# Interface edits in a nanobody designed against a peptidase S24/S26 domain protein

The starting design was a 117-residue nanobody (VHH) directed at a peptidase S24/S26A/S26B/S26C domain-containing protein from *Rhizocola hellebori*. All structures and binding effects described here were computed, and none was measured.

Target sequence: MVLLLARRVLLVVRVSGPSMLPTFEHGDAVLAVRRGLGKRLRPGDIVVCRLPPAARGPDSLVIKRIREVDSDQVFLVGDGPHSYDSRQFGPIAAGHVVGRVIAHLRL

Starting nanobody: QVQLQESGGGLVQPGGSLRLSCAASGFTFSDYNMRWYRQAPGEEREFVAFINSKGTWTNYADSVKGRFTISRDNGKNTLYLQMNSLKPEDTAVYFCVAEDEDGELSWGQGTQVTVSS

Predicted complex (target, then binder):
Amino acid sequence: MVLLLARRVLLVVRVSGPSMLPTFEHGDAVLAVRRGLGKRLRPGDIVVCRLPPAARGPDSLVIKRIREVDSDQVFLVGDGPHSYDSRQFGPIAAGHVVGRVIAHLRL
Amino acid sequence: QVQLQESGGGLVQPGGSLRLSCAASGFTFSDYNMRWYRQAPGEEREFVAFINSKGTWTNYADSVKGRFTISRDNGKNTLYLQMNSLKPEDTAVYFCVAEDEDGELSWGQGTQVTVSS
Repeated sequence: MVLLLARRVLLVVRVSGPSMLPTFEHGDAVLAVRRGLGKRLRPGDIVVCRLPPAARGPDSLVIKRIREVDSDQVFLVGDGPHSYDSRQFGPIAAGHVVGRVIAHLRL
Repeated sequence: QVQLQESGGGLVQPGGSLRLSCAASGFTFSDYNMRWYRQAPGEEREFVAFINSKGTWTNYADSVKGRFTISRDNGKNTLYLQMNSLKPEDTAVYFCVAEDEDGELSWGQGTQVTVSS
């Protein structure tokens, strides 16, 4: 029961690549709260997202920081110098945000 | 079904201004978020500007912020891009793009903007 409830609320994601340097390194694990728990998305939040059709890239989860937010759109940036993000593909619908990162896990 | 026709491109000197228009038809314009993208020769298409369906929120690529202004007139089914302080690096084909509620994009044919002395 507790484990099933935790999976409904939380996810653990491995960081891949340099786009969140120096905040996260390749291979780091992060804990995220799944979207839909009543918290607004805010500038500065680190989020786990699926890339939308507007973005050209793999069909996988990415980790980015919110630079700006409207009620239904988020502008995403990586912390690293060469991040592929909203500076190239524009803001994304907030519905593509899967979760909000709340912890850096030292595994 | 979605039809987007850009106009207003042309040749302009550095520091000059142009206003692009995009006439939209075949869909309910006021329900769609709208975007401008551009593509220089040999490069990937890149984001320029975004405006939501109601015109209440906008966003810009860093390279154009402060120089370009996106706007829309939902009564005329028209999207605009006011481009000021143009630079040679702004030379590209500019595309009007409509985004439905599912995030699917429909592209116009593009209009050429050339900034050269």

Numbering is sequential along each chain and follows no antibody scheme. The nanobody sat mainly on its CDR2 and framework. Its F50, W57 and N59 lay over the target strands spanning E68 to F75 and the nearby loop residue P91. Its R35, Y37 and F47 hydrogen-bonded to the target backbone between Q88 and P91, and its D62 formed a salt bridge with target R67.

Each trial edited the baseline, meaning the best design up to that point. All edits were in the binder.

## 1. W57→Y

W57, in CDR2, packed against target E68, V69, D70, Q73 and P91. Following W57→Y, the target was predicted to be bound far more weakly than by the baseline. No reliable pose emerged, possibly because tyrosine's single ring could not cover the surface spanned by the indole.

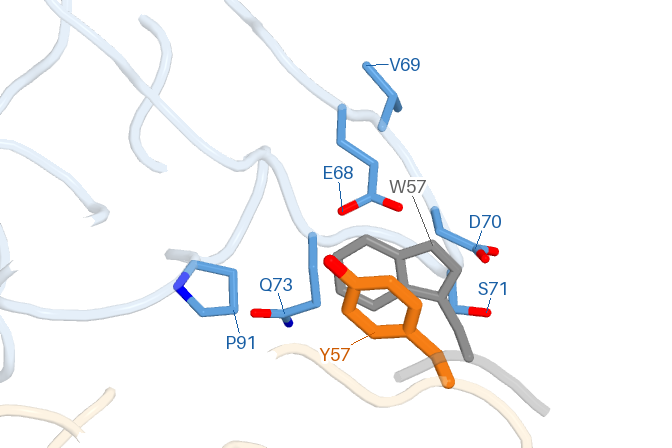
W57→Y near target E68, D70, Q73 and P91, with the old side chain gray, the new one orange and target residues blue. Throughout, dashed lines are the polar contacts of just the one model drawn; a bond that most other predictions lack is treated as absent in the text.

## 2. T58→I + G103→A

T58 (CDR2) had no persistent target contact, and G103 (CDR3) grazed target P53. Introduced together, the edits produced a gain in predicted binding and were carried forward. I58 brushed target E68, and A103 brushed target A93 and H96. Such light contacts did not explain the gain, and neither edit could be credited alone.

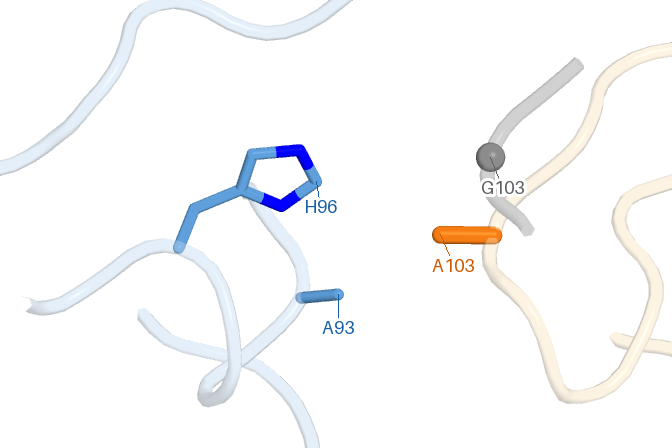
G103→A beside target A93 and H96.

## 3. R35→Y

R35, in CDR1, hydrogen-bonded to target Q73 and the backbone of target P91. The computed effect of tyrosine was unfavorable for binding. Y35 kept the backbone bond but lost Q73, and the salt bridge from binder D62 to target R67 disappeared. Despite extra packing by binder W57 and N59, tyrosine probably could not replace a guanidinium group that engaged strand and loop together.

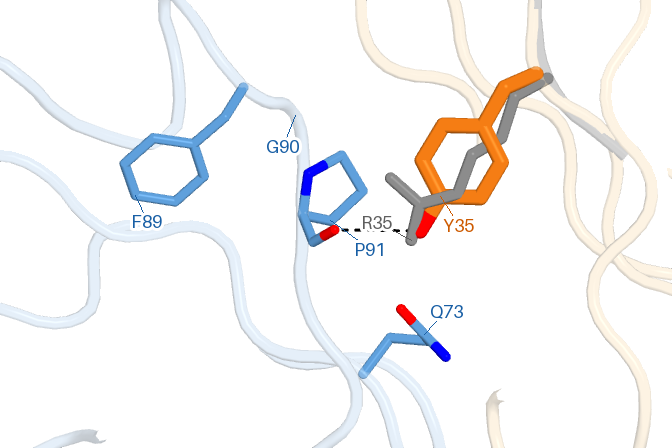
R35→Y with target Q73, F89, G90 and P91.

## 4. W57→Y

In the updated baseline, W57 still covered target E68, V69, D70, Q73 and P91. With tyrosine there, modelled binding was much poorer. Y57 took up a pose but no longer reached V69 or P91, and binder N52 lost its hydrogen bond to target D70. The smaller ring apparently failed to bridge the strands and the loop.

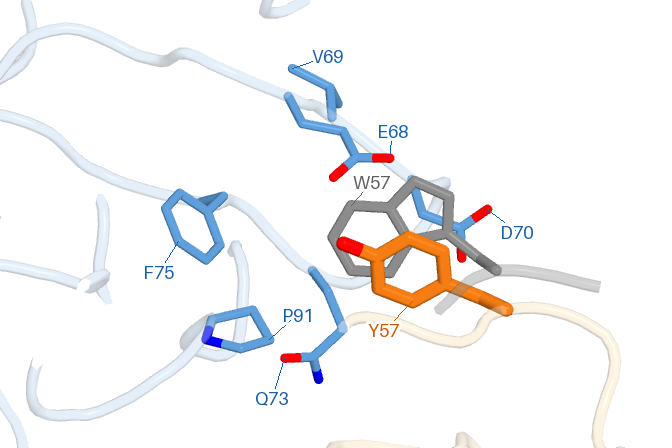
W57→Y against target E68, D70, Q73 and P91.

## 5. N33→R + N59→K

N33 (CDR1) lay at the edge of target D72 and Q73, while N59 (CDR2) hydrogen-bonded to target E68 and packed against F75. The pair raised predicted binding and entered the baseline.

R33 formed a salt bridge with target D72. K59 formed one with target E68 while lying along F75 and P91. Binder W57 gained a hydrogen bond to E68, whereas binder Y37 and F47 lost theirs to the target backbone. Positive charge plausibly suited these acidic residues, although this trial could not separate the edits.

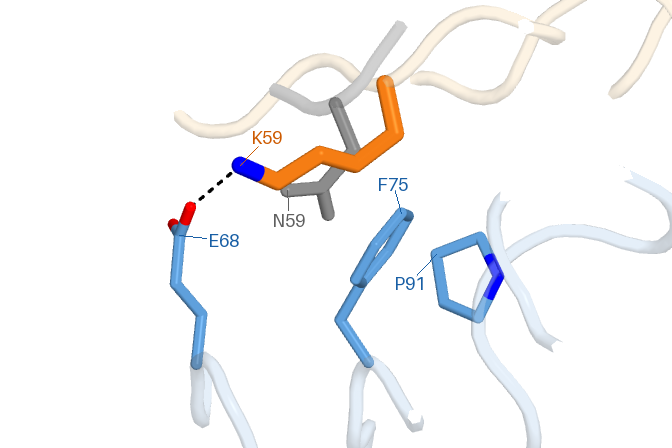
N59→K with target E68, F75 and P91.

## 6. F50→I + A103→G

F50, in CDR2, rested on target Q73 and P91, and A103 lightly touched target A93 and H96. The combined effect was predicted to be strongly unfavorable, and no dependable pose was found. Losing the ring was a plausible cause, since aromatic faces stack well on proline, but glycine may have contributed.

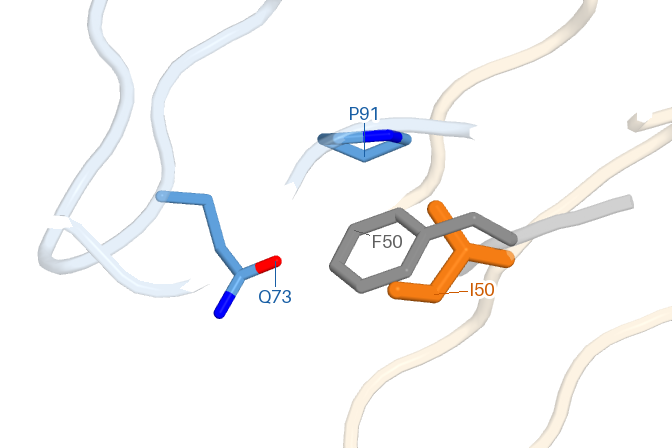
F50→I near target Q73 and P91.

## 7. F50→L

This edit changed only the ring resting on target Q73 and P91. Following F50→L, the target was expected to be bound far less well, and the binder had no well-defined placement. Hydrophobicity alone seemed insufficient here, which suggested a need for a flat aromatic face.

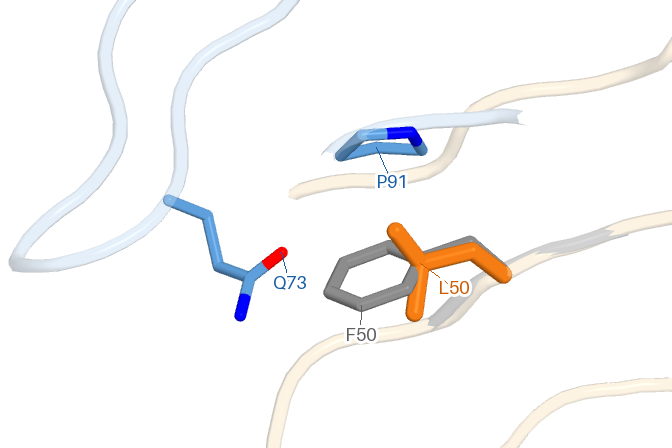
F50→L near target Q73 and P91, with the variant laid onto the earlier design's pose.

## 8. W57→V

W57 now hydrogen-bonded to target E68 and packed against E68, D70, Q73, F75 and P91. Valine produced a large loss in predicted binding and left the pose unresolved. Its short side chain presumably supplied neither the surface nor the hydrogen-bond donor of tryptophan.

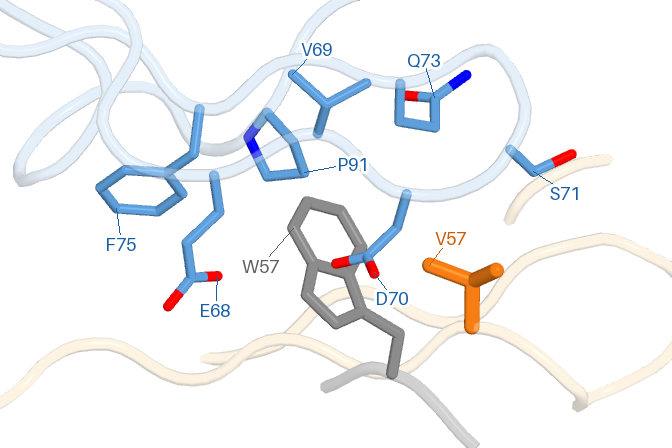
W57→V near target E68, D70, Q73, F75 and P91.

## 9. W57→Y + K59→N

Both original residues engaged target E68, F75 and P91, with K59 providing the salt bridge. The modelled effect was highly unfavorable. Y57 and N59 each hydrogen-bonded to E68, but neither reached P91, and Y57 also lost target Q73 and F75. Hydrogen bonds apparently did not make up for the lost packing and charge pairing.

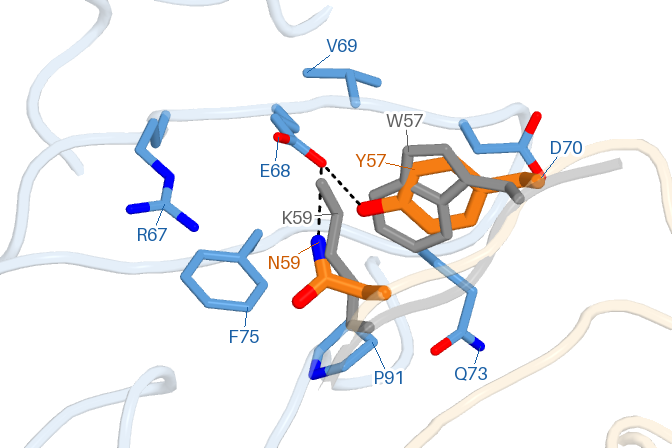
W57→Y + K59→N with target E68, D70, F75 and P91.

## 10. R35→W + K59→H

R35 bonded to target Q73 and the P91 backbone, and K59 paired with target E68. After these edits, predicted binding was far weaker. W35 packed against target G90 and P91, and H59 against F75 and P91, but the original polar links at both positions were gone. Added ring surface seemed a poor exchange, though each edit's share was unknown.

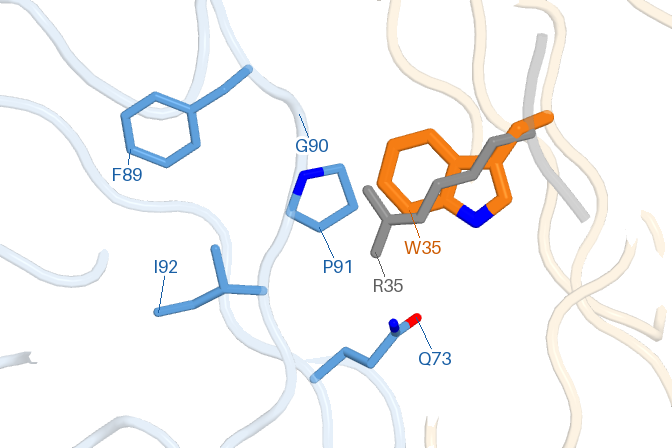
R35→W with target Q73, G90 and P91.

## 11. E99→D + L105→V

In CDR3, E99 hydrogen-bonded to target Q73, and L105 skimmed target A54. Shortening both brought a steep drop in computed binding. Neither new residue held a target contact, and binder R35 also lost its bond to Q73. Aspartate may have been too short to support the polar network around Q73, but it was not tested alone.

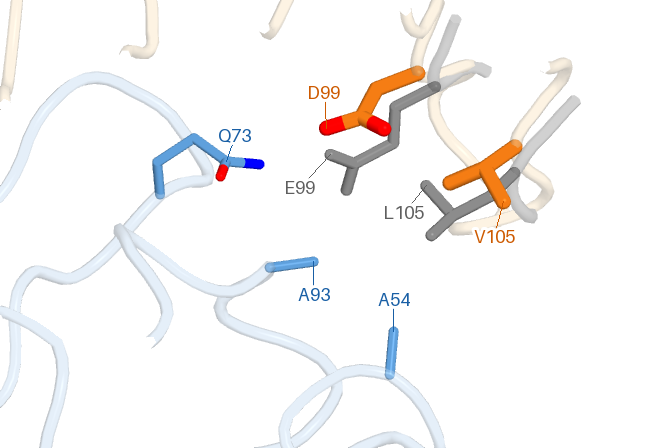
E99→D + L105→V with target A54, Q73 and A93.

## 12. W57→F + L105→I

W57 spanned the target patch from E68 to P91, while L105 only grazed target A54. The predicted effect was severely unfavorable, with no credible pose. Phenylalanine is smaller than tryptophan and cannot donate a hydrogen bond, so the result fitted the earlier losses at position 57, although I105 could also have mattered.

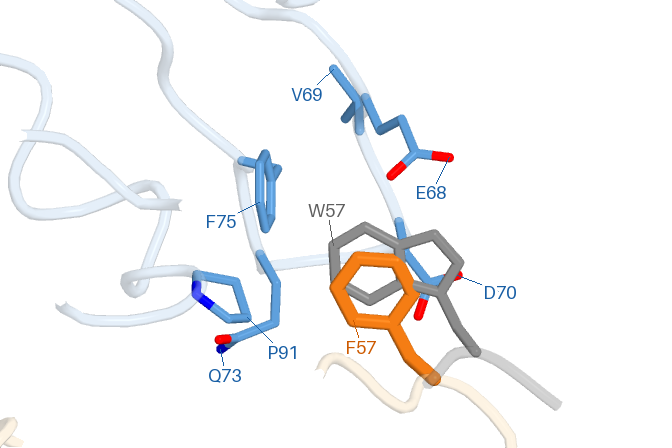
W57→F near target E68, D70, Q73, F75 and P91.

## 13. R33→N + W57→V

R33 paired with target D72 and packed against Q73, and W57 covered the adjoining patch. Following these edits, the target was predicted to be bound less well than by the baseline.

The pose shifted, leaving V57 on target D70 alone and N33 just touching Q73. Binder R35 and Y37 bonded to the backbone of target F89, while the bonds from R35 to Q73 and from binder N52 to D70 were lost. The repositioning may explain why the loss was milder than with W57→V alone.

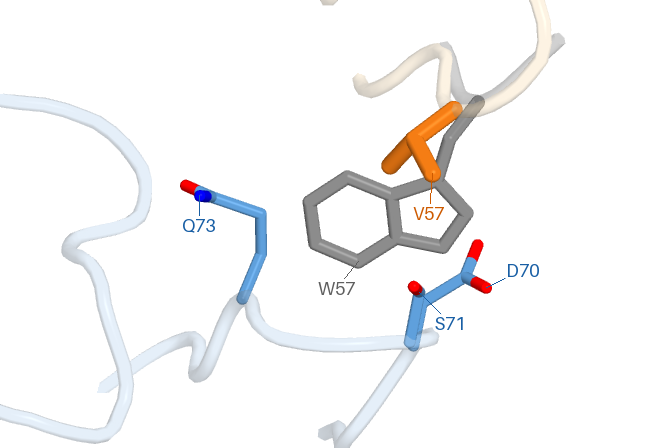
W57→V with target D70, S71 and Q73, with the old binder laid onto the new pose.

## 14. R33→N

This edit changed only the arginine that paired with target D72 and lay against Q73. It produced a gain in predicted binding and was carried forward. N33 merely brushed those residues, so the contacts did not explain the improvement. Possibly the salt bridge did not repay the cost of desolvating and ordering arginine. The reversion also isolated N59→K as the useful edit of trial 5.

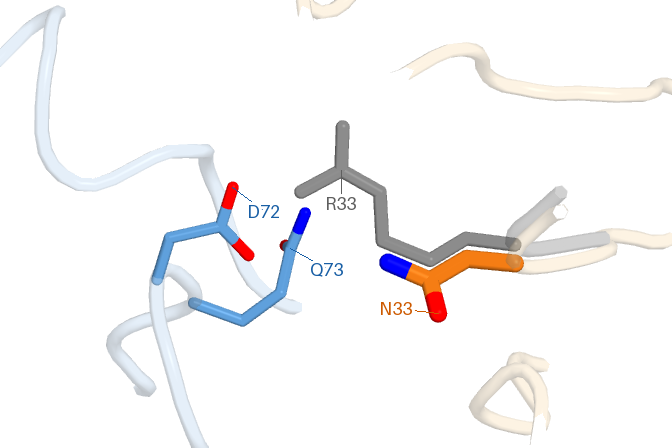
R33→N beside target D72 and Q73.

## 15. F50→V + E99→Q

F50 packed against target Q73 and P91, and E99 hydrogen-bonded to Q73. The computed effect was very unfavorable, and no trustworthy pose was obtained. This agreed with the other aliphatic replacements of F50, but left the effect of neutralizing E99 unresolved.

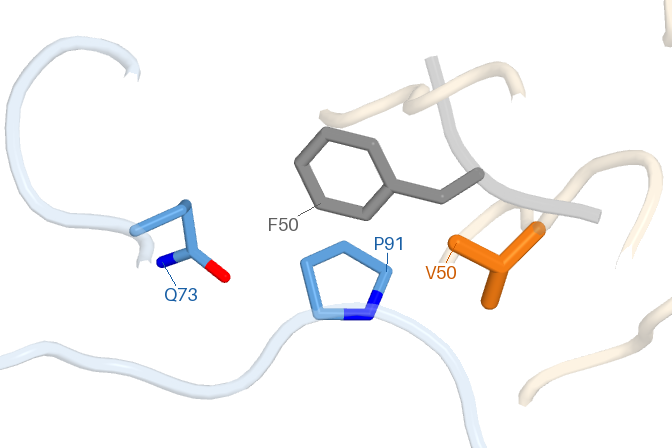
F50→V near target Q73 and P91.

## 16. R35→K

R35 still linked target Q73 to the backbone of P91. With lysine, the target was expected to be bound more weakly. K35 made neither hydrogen bond and only grazed P91, and binder E44 lost its packing against target R56. Because the charge was conserved, arginine's advantage probably lay in its reach and branched set of donors.

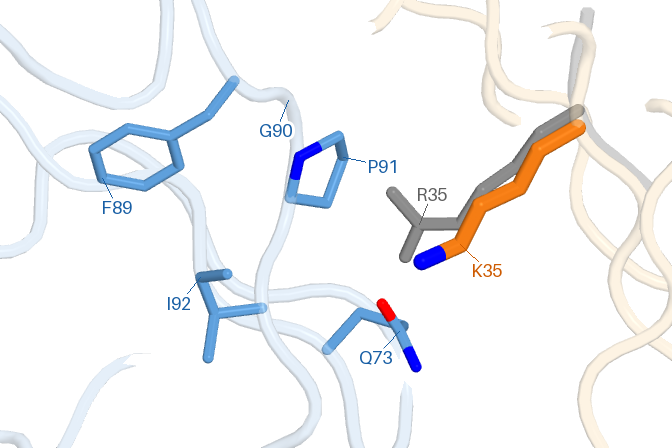
R35→K with target Q73, F89, G90 and P91.

## 17. W57→Y + E99→I

Both W57 and E99 contacted target Q73, and W57 also bonded to target E68. The pair produced a major loss in predicted binding, with no reliable pose. Tyrosine had already fared badly alone, so no separate cost could be assigned to I99.

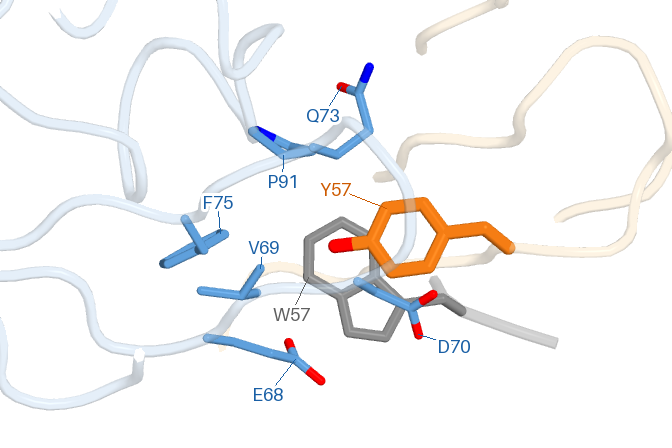
W57→Y near target E68, D70, Q73, F75 and P91.

## Best design and the target's preferences

The best design came from trial 14 and carried T58→I + N59→K + G103→A. It was predicted to bind far better than the starting design, with a confidently modelled interface.

Final nanobody: QVQLQESGGGLVQPGGSLRLSCAASGFTFSDYNMRWYRQAPGEEREFVAFINSKGTWIKYADSVKGRFTISRDNGKNTLYLQMNSLKPEDTAVYFCVAEDEDAELSWGQGTQVTVSS

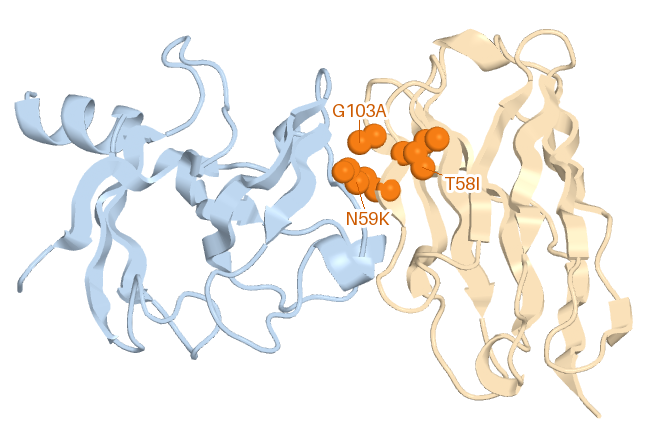
The whole final complex, with the target pale blue, the binder pale orange and side chains that differ from the start as orange spheres.

The predictions favored an aromatic core over target Q73 and P91, formed by binder F50 and W57, with the tryptophan also reaching target E68, D70 and F75. They favored lysine at binder position 59, which paired with E68 while packing against F75 and P91, and arginine at 35, which linked Q73 to the P91 backbone. E99, which also bonded to Q73, appeared worth keeping, as did I58 and A103, but these positions were changed only in combinations.

Further contacts were never tested by editing. Binder F47 lay along target Q88 to P91, and binder N52 bonded to target D70. Binder D62 met target R87, and binder E44 and R45 engaged target R56.

The predictions disfavored smaller side chains at binder position 57, even aromatic ones, aliphatic residues at 50, and tyrosine or lysine at 35. At 33 they preferred asparagine to arginine, despite arginine's salt bridge with target D72.